# Mutations in a minibinder against a bacterial NIPSNAP domain-containing protein

Target, a bacterial NIPSNAP domain-containing protein: MDVQFGKLGAALEIIKEWGAEKKKSSGFAKSTGGVVYTGYIGVSAAHIVDEYVFNSLDEFEKALADMAQPQFKPFAERMAQVIIPGTQKWQIFKIIG

Starting minibinder: SSAFMKALRKVFERAGGDDGEVVVVNGNVTPEEFERRFERRAARSRSRSRSRGRSRKYRALGFESPEEAEEFQEYLNRLA

All structures and binding outcomes here were predicted by a computer model, not measured.

1. Changing N to L at position 77, in the binder's third helix, made predicted binding much weaker than for the starting design, the current lead. The asparagine had hydrogen-bonded to target W90 and the backbone of target Q88. Leucine still touched Q88 but had no polar group to make those bonds, which probably explained the loss.

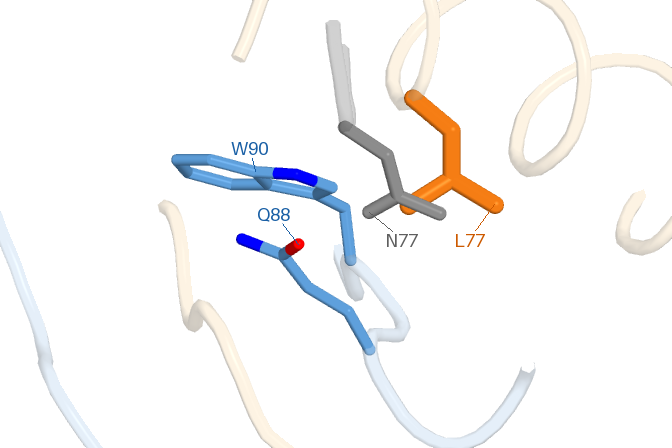
N to L at position 77 beside Q88 and W90, with the old side chain gray, the new one orange and target residues blue. In every panel, a dashed line is a polar contact in that particular model; the text counts only contacts that most of the models share.

2. With N to Q at position 77, computed binding went down sharply. Glutamine kept the amide, yet only grazed target Q88 and W90 and lost the hydrogen bonds. Its extra methylene presumably misplaced the amide, suggesting that length mattered here as well as polarity.

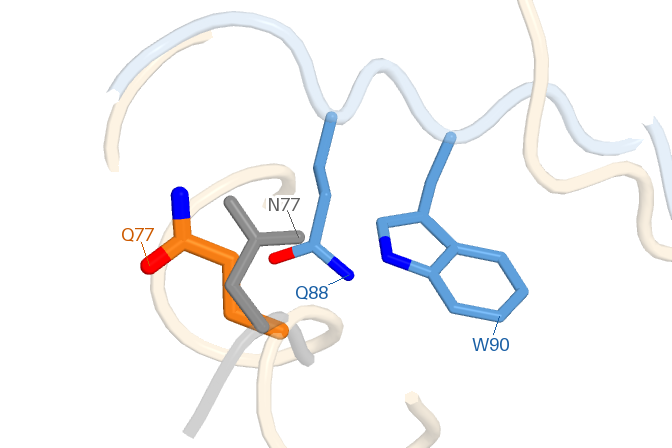
N to Q at position 77, with target Q88 and W90.

3. R to I at position 78, in the third helix, reduced predicted binding. Both residues made only glancing contact with target A76, so local contacts did not explain the result. Isoleucine may have suited an exposed helical site less well.

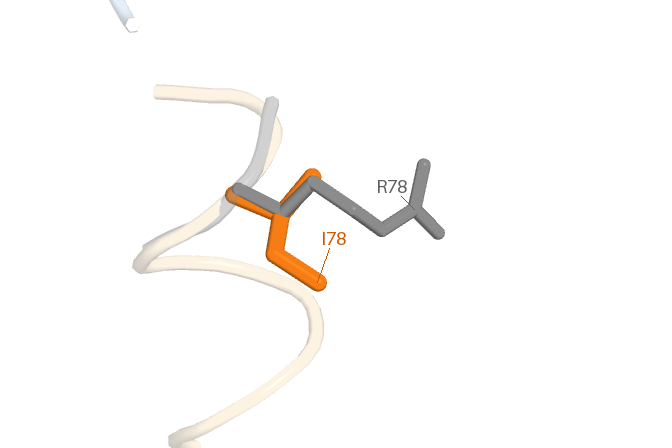
R to I at position 78, with no target residue near enough to draw.

4. L to M at position 8, in the first helix, left predicted binding essentially unchanged. Leucine had nestled against target L57, F60 and I92, whereas methionine just brushed L57. The site apparently tolerated a looser hydrophobic fit.

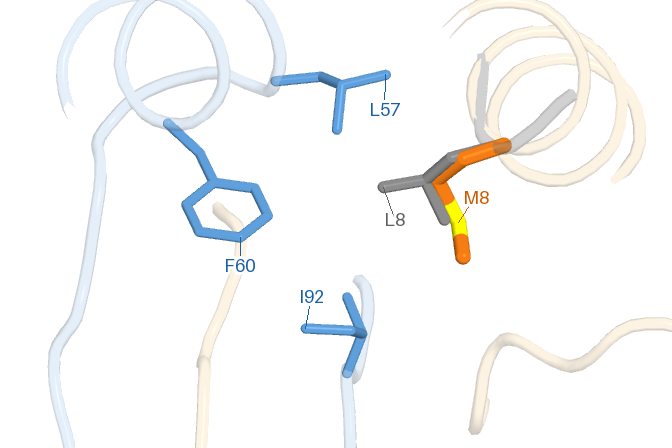
L to M at position 8, with target L57, F60 and I92.

5. R to L at position 9, also in the first helix, made the design far less likely to bind, by the model. Arginine had lain against target L57 and formed salt bridges with target D58 and E61. Leucine kept only a faint contact with L57, and leaving that acidic patch without its positive partner was the likely cost.

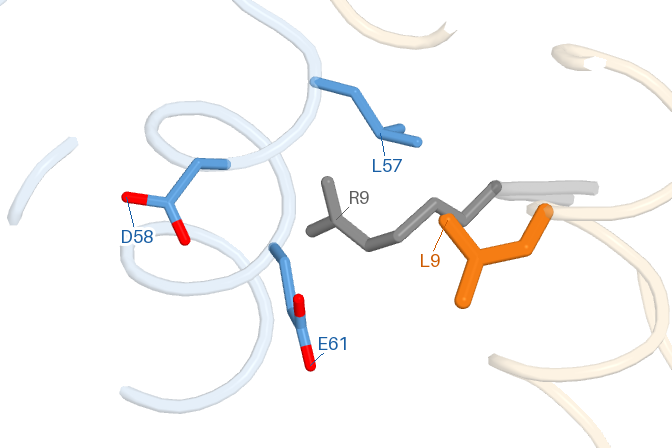
R to L at position 9, with target L57, D58 and E61.

6. The variant with M to H at position 5, in the same helix, was inferior by the score. Methionine had reached across target L57, F60 and E61, but histidine touched only E61. A stiffer, more polar ring seemed a poor cover for the two hydrophobic residues.

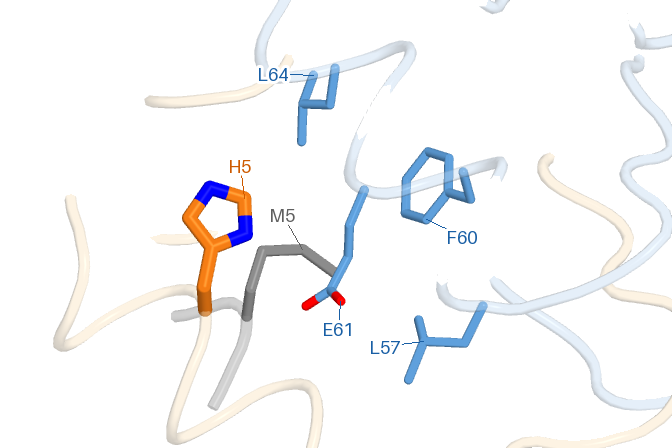
M to H at position 5, with target L57, F60, E61 and L64.

7. For Y to R at position 58, in the binder's second strand, predicted binding was much weaker. Arginine kept tyrosine's contact with target F93 and added target I95, but this put a charge against a hydrophobic surface, plausibly a poor match. Binder F12 and A15 also lost their backbone hydrogen bonds to target K94.

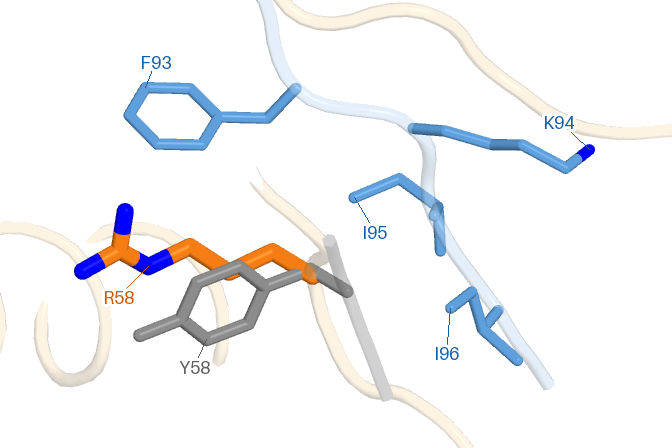
Y to R at position 58, with target F93, K94, I95 and I96.

8. After F to Y at position 34, in the second helix, computed binding stayed about level. The ring remained against target F93 and now also met target E51, with a hydrogen bond available from the added hydroxyl. That bond brought no clear benefit, perhaps because binder R37 and R41 already paired with E51.

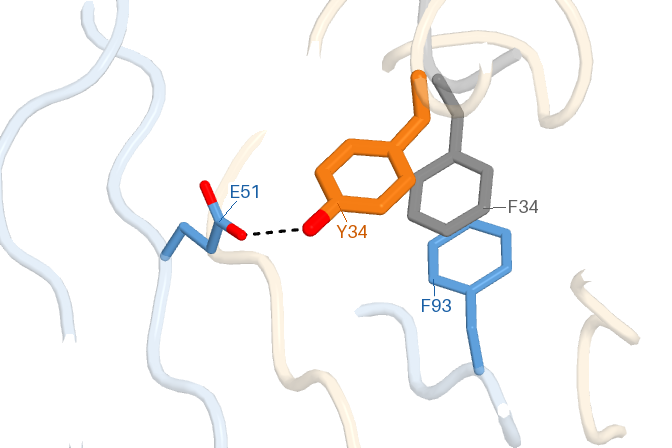
F to Y at position 34, with target E51 and F93.

9. This variant combined F to L at position 12, in the first helix, with R to H at position 37, in the second, and computed binding went down. Leucine still touched target L57 and K94, but the backbone hydrogen bond from this position to K94 disappeared, as did those from binder A15 and G17. Histidine stayed against target V36 and replaced the salt bridge to target E51 with a hydrogen bond. Either mutation, or both, could have been responsible.

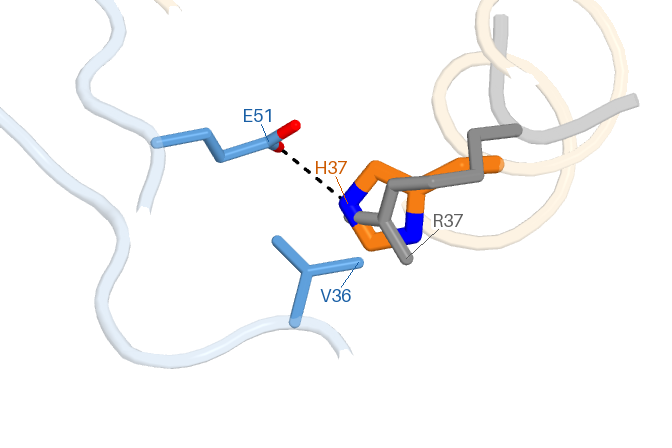
R to H at position 37, with target V36 and E51.

10. E to Q at position 70, in the third helix, left predicted binding about the same. Neither residue made a lasting contact with the target, so removing the charge had little to disturb at the interface.

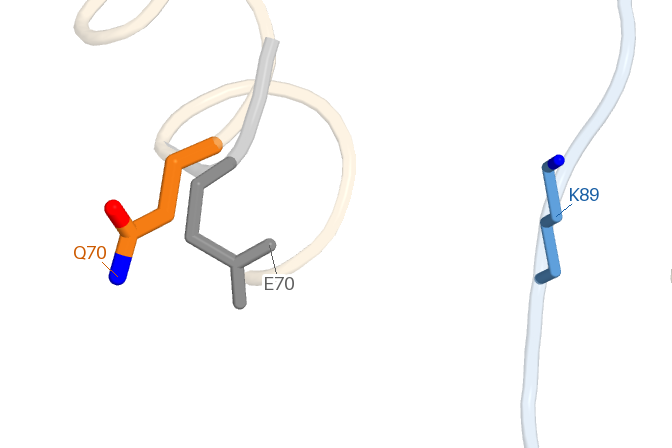
E to Q at position 70, with target K89.

11. L to F at position 79, near the end of the third helix, improved predicted binding, and this variant became the current lead. Leucine had touched target M67, and the larger ring extended to target A68 as well, probably covering more of that helix's nonpolar surface. Binder F4 and F72 also gained contacts with target L64 and W90, respectively.

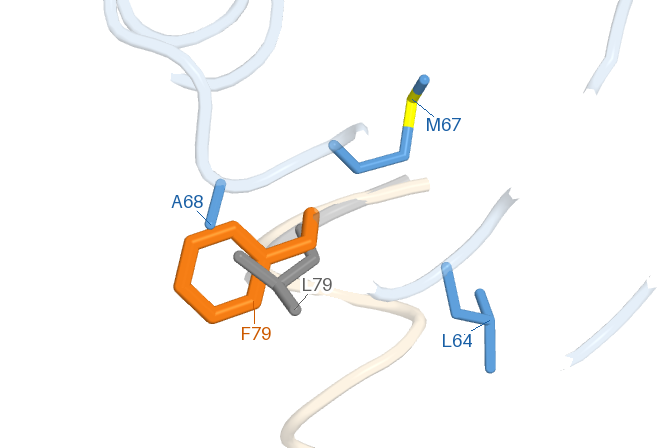
L to F at position 79, with target L64, M67 and A68.

12. With A to V at position 80, the binder's last residue, computed binding fell far below that of the current lead. Valine preserved both the backbone hydrogen bond to target K22 and the contact with target W90, so the site itself offered no explanation. Farther away, binder V22 and V24 lost touch with target I92.

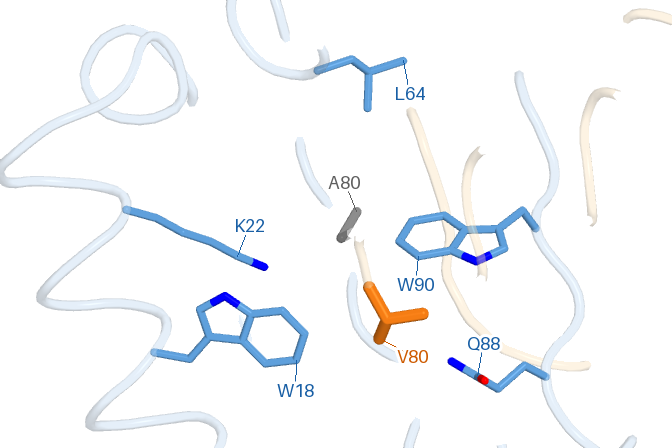
A to V at position 80, with target W18, K22, L64, Q88 and W90.

13. F to V at position 34 gave much weaker predicted binding. The smaller side chain still reached target F93, but binder F12, A15 and D19 lost their backbone hydrogen bonds to target K94. Removing the ring may have shifted the binder's fit in this background.

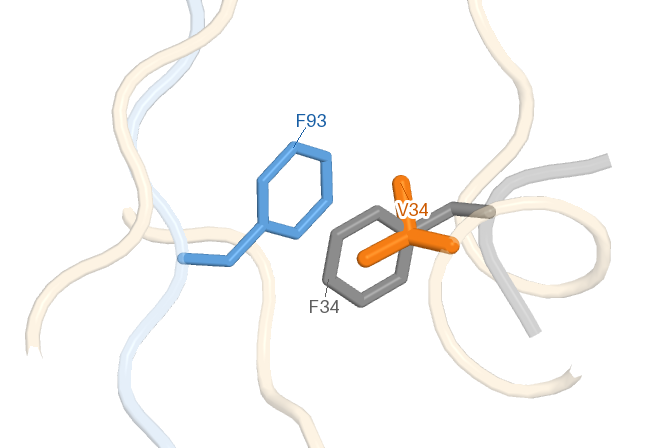
F to V at position 34, with target F93.

14. Y to V at position 58 raised computed binding, and the variant became the current lead, retaining F79. Valine touched target F93 and I95, just as arginine had, but was nonpolar and β-branched, which probably suited both that surface and the strand. Elsewhere, binder N26 gained hydrogen bonds to target Q88 and the backbone of target K89.

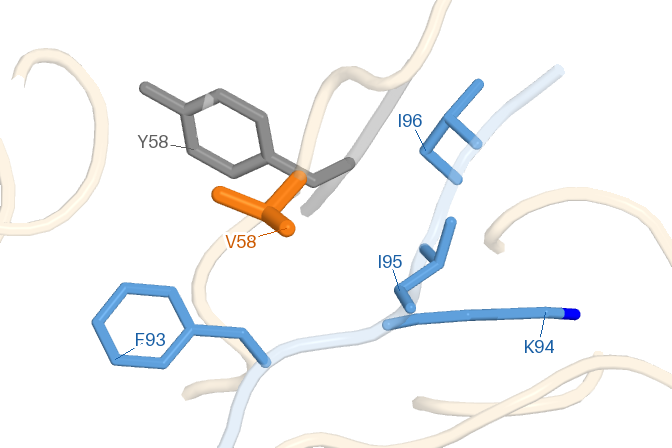
Y to V at position 58, with target F93, K94, I95 and I96.

15. A to V at position 80, now on the lead containing V58, left predicted binding roughly unchanged. Valine kept the interactions with target K22 and W90 and also reached target F28 and M67, while binder N26 and N77 lost hydrogen bonds to target Q88. The contrast with variant 12 suggested that this mutation's effect depended on the rest of the binder.

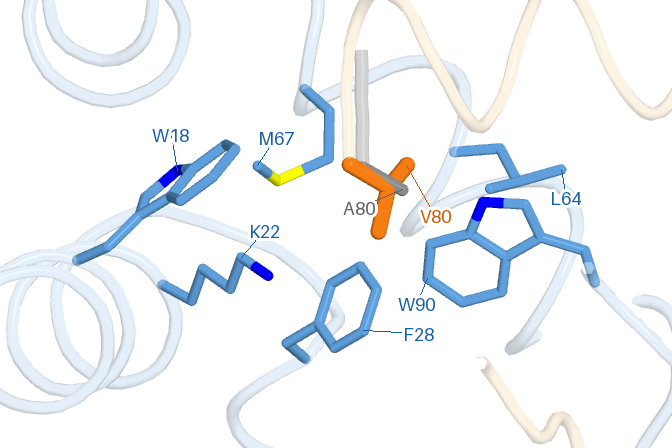
A to V at position 80, with target W18, K22, F28, L64, M67 and W90.

16. The variant with L to M at position 76, in the third helix, was on a par with the current lead by the score. Methionine held leucine's contacts with target L64 and W90 and stretched to target F60. Either hydrophobic side chain seemed adequate for this patch.

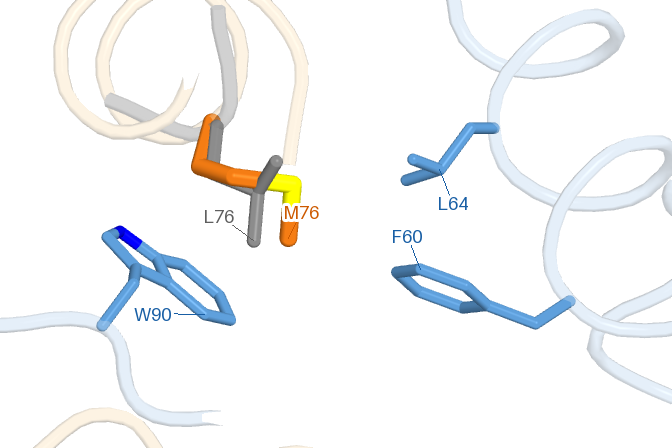
L to M at position 76, with target F60, L64 and W90.

17. With A to H at position 60, in the second strand, computed binding hardly moved. Histidine stayed against target F93 and added a hydrogen bond to target Q91. Binder N26 and N77 meanwhile lost their bonds to target Q88, possibly offsetting the gain.

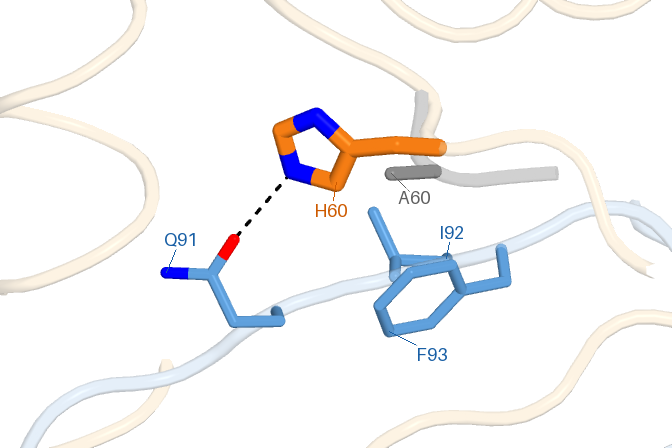
A to H at position 60, with target Q91, I92 and F93.

18. R to P at position 59, in the same strand, greatly reduced predicted binding. Proline still touched target I96, but the backbone pairing with target K94 was gone, as expected for a residue with no amide hydrogen. The disturbance seemed to spread, since binder M5 and L8 also came away from target L57.

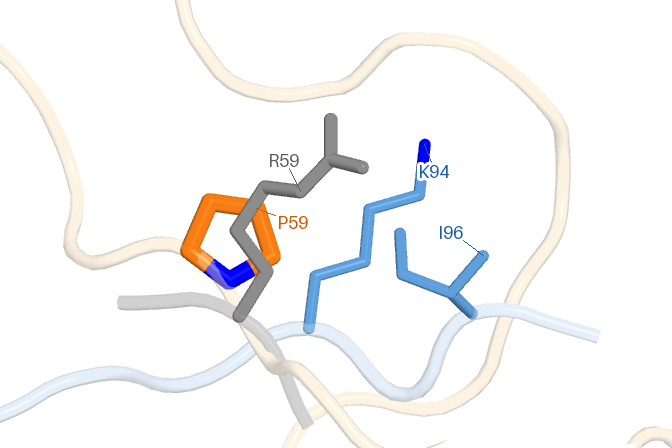
R to P at position 59, with target K94 and I96.

19. Combining F to V at position 34 with R to V at position 59 made predicted binding stronger, and this variant became the current lead. Binder V34 kept the contact with target F93 but gave up one that phenylalanine had made with target E51 in the preceding lead. Binder V59 preserved the backbone pairing with target K94 and the contact with target I96, consistent with valine's preference for strands. The gain could not be assigned to either mutation: V59 was never tried alone, and V34 alone had sharply lowered computed binding in a lead that still had Y58.

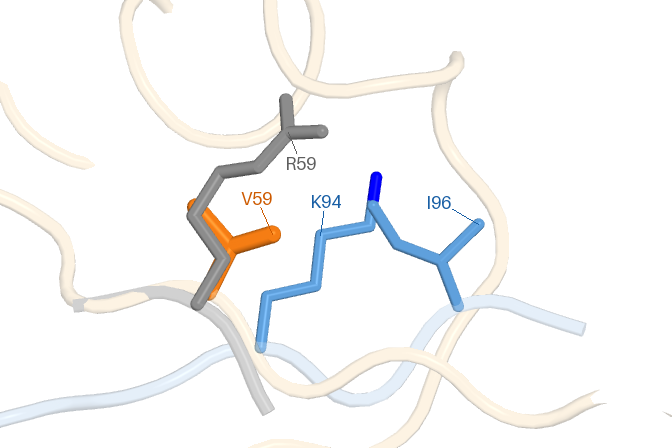
R to V at position 59, with target K94 and I96.

Variant 19 was the best overall, with a confidently modelled interface and much stronger predicted binding than the start. It carried L to F at position 79, Y to V at position 58, F to V at position 34 and R to V at position 59.

Final design: SSAFMKALRKVFERAGGDDGEVVVVNGNVTPEEVERRFERRAARSRSRSRSRGRSRKVVALGFESPEEAEEFQEYLNRFA

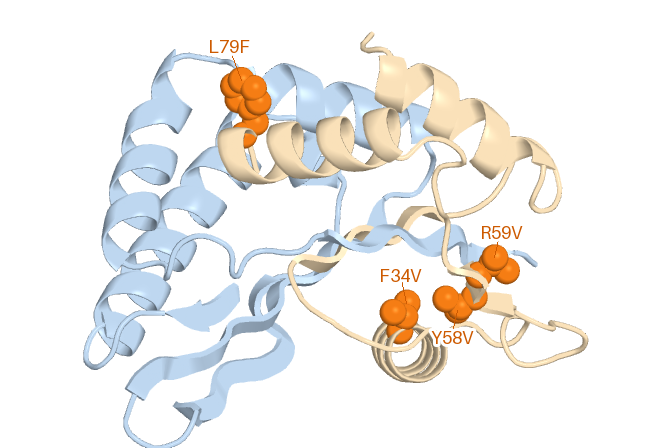
The final complex, with the target pale blue, the binder pale orange and side chains that differ from the start as orange spheres.

The predictions favored a binder that paired its backbone with the target's strands. Binder positions 21 to 27 and 57 to 61 did this, while the backbone at 12, 15, 17 and 19 bonded to target K94. Valine suited position 58, against target F93, whereas arginine there and proline at 59 were changes to avoid. Position 34 accepted either F or Y, and valine was favored only alongside V58 and V59.

On the target's helices, the model preferred hydrophobic cover: methionine over histidine at binder position 5, L or M at 8 and 76, and phenylalanine at 79 against target M67 and A68. Among polar residues, it favored keeping binder R9 opposite target D58 and E61, and the short amide of binder N77 beside target Q88 and W90. Binder F12 and R37, changed only together, were best left alone, as was R78, and enlarging A80 brought no predicted gain. Extra contacts or hydrogen bonds did not by themselves raise computed binding, and the same mutation could fare differently in different leads.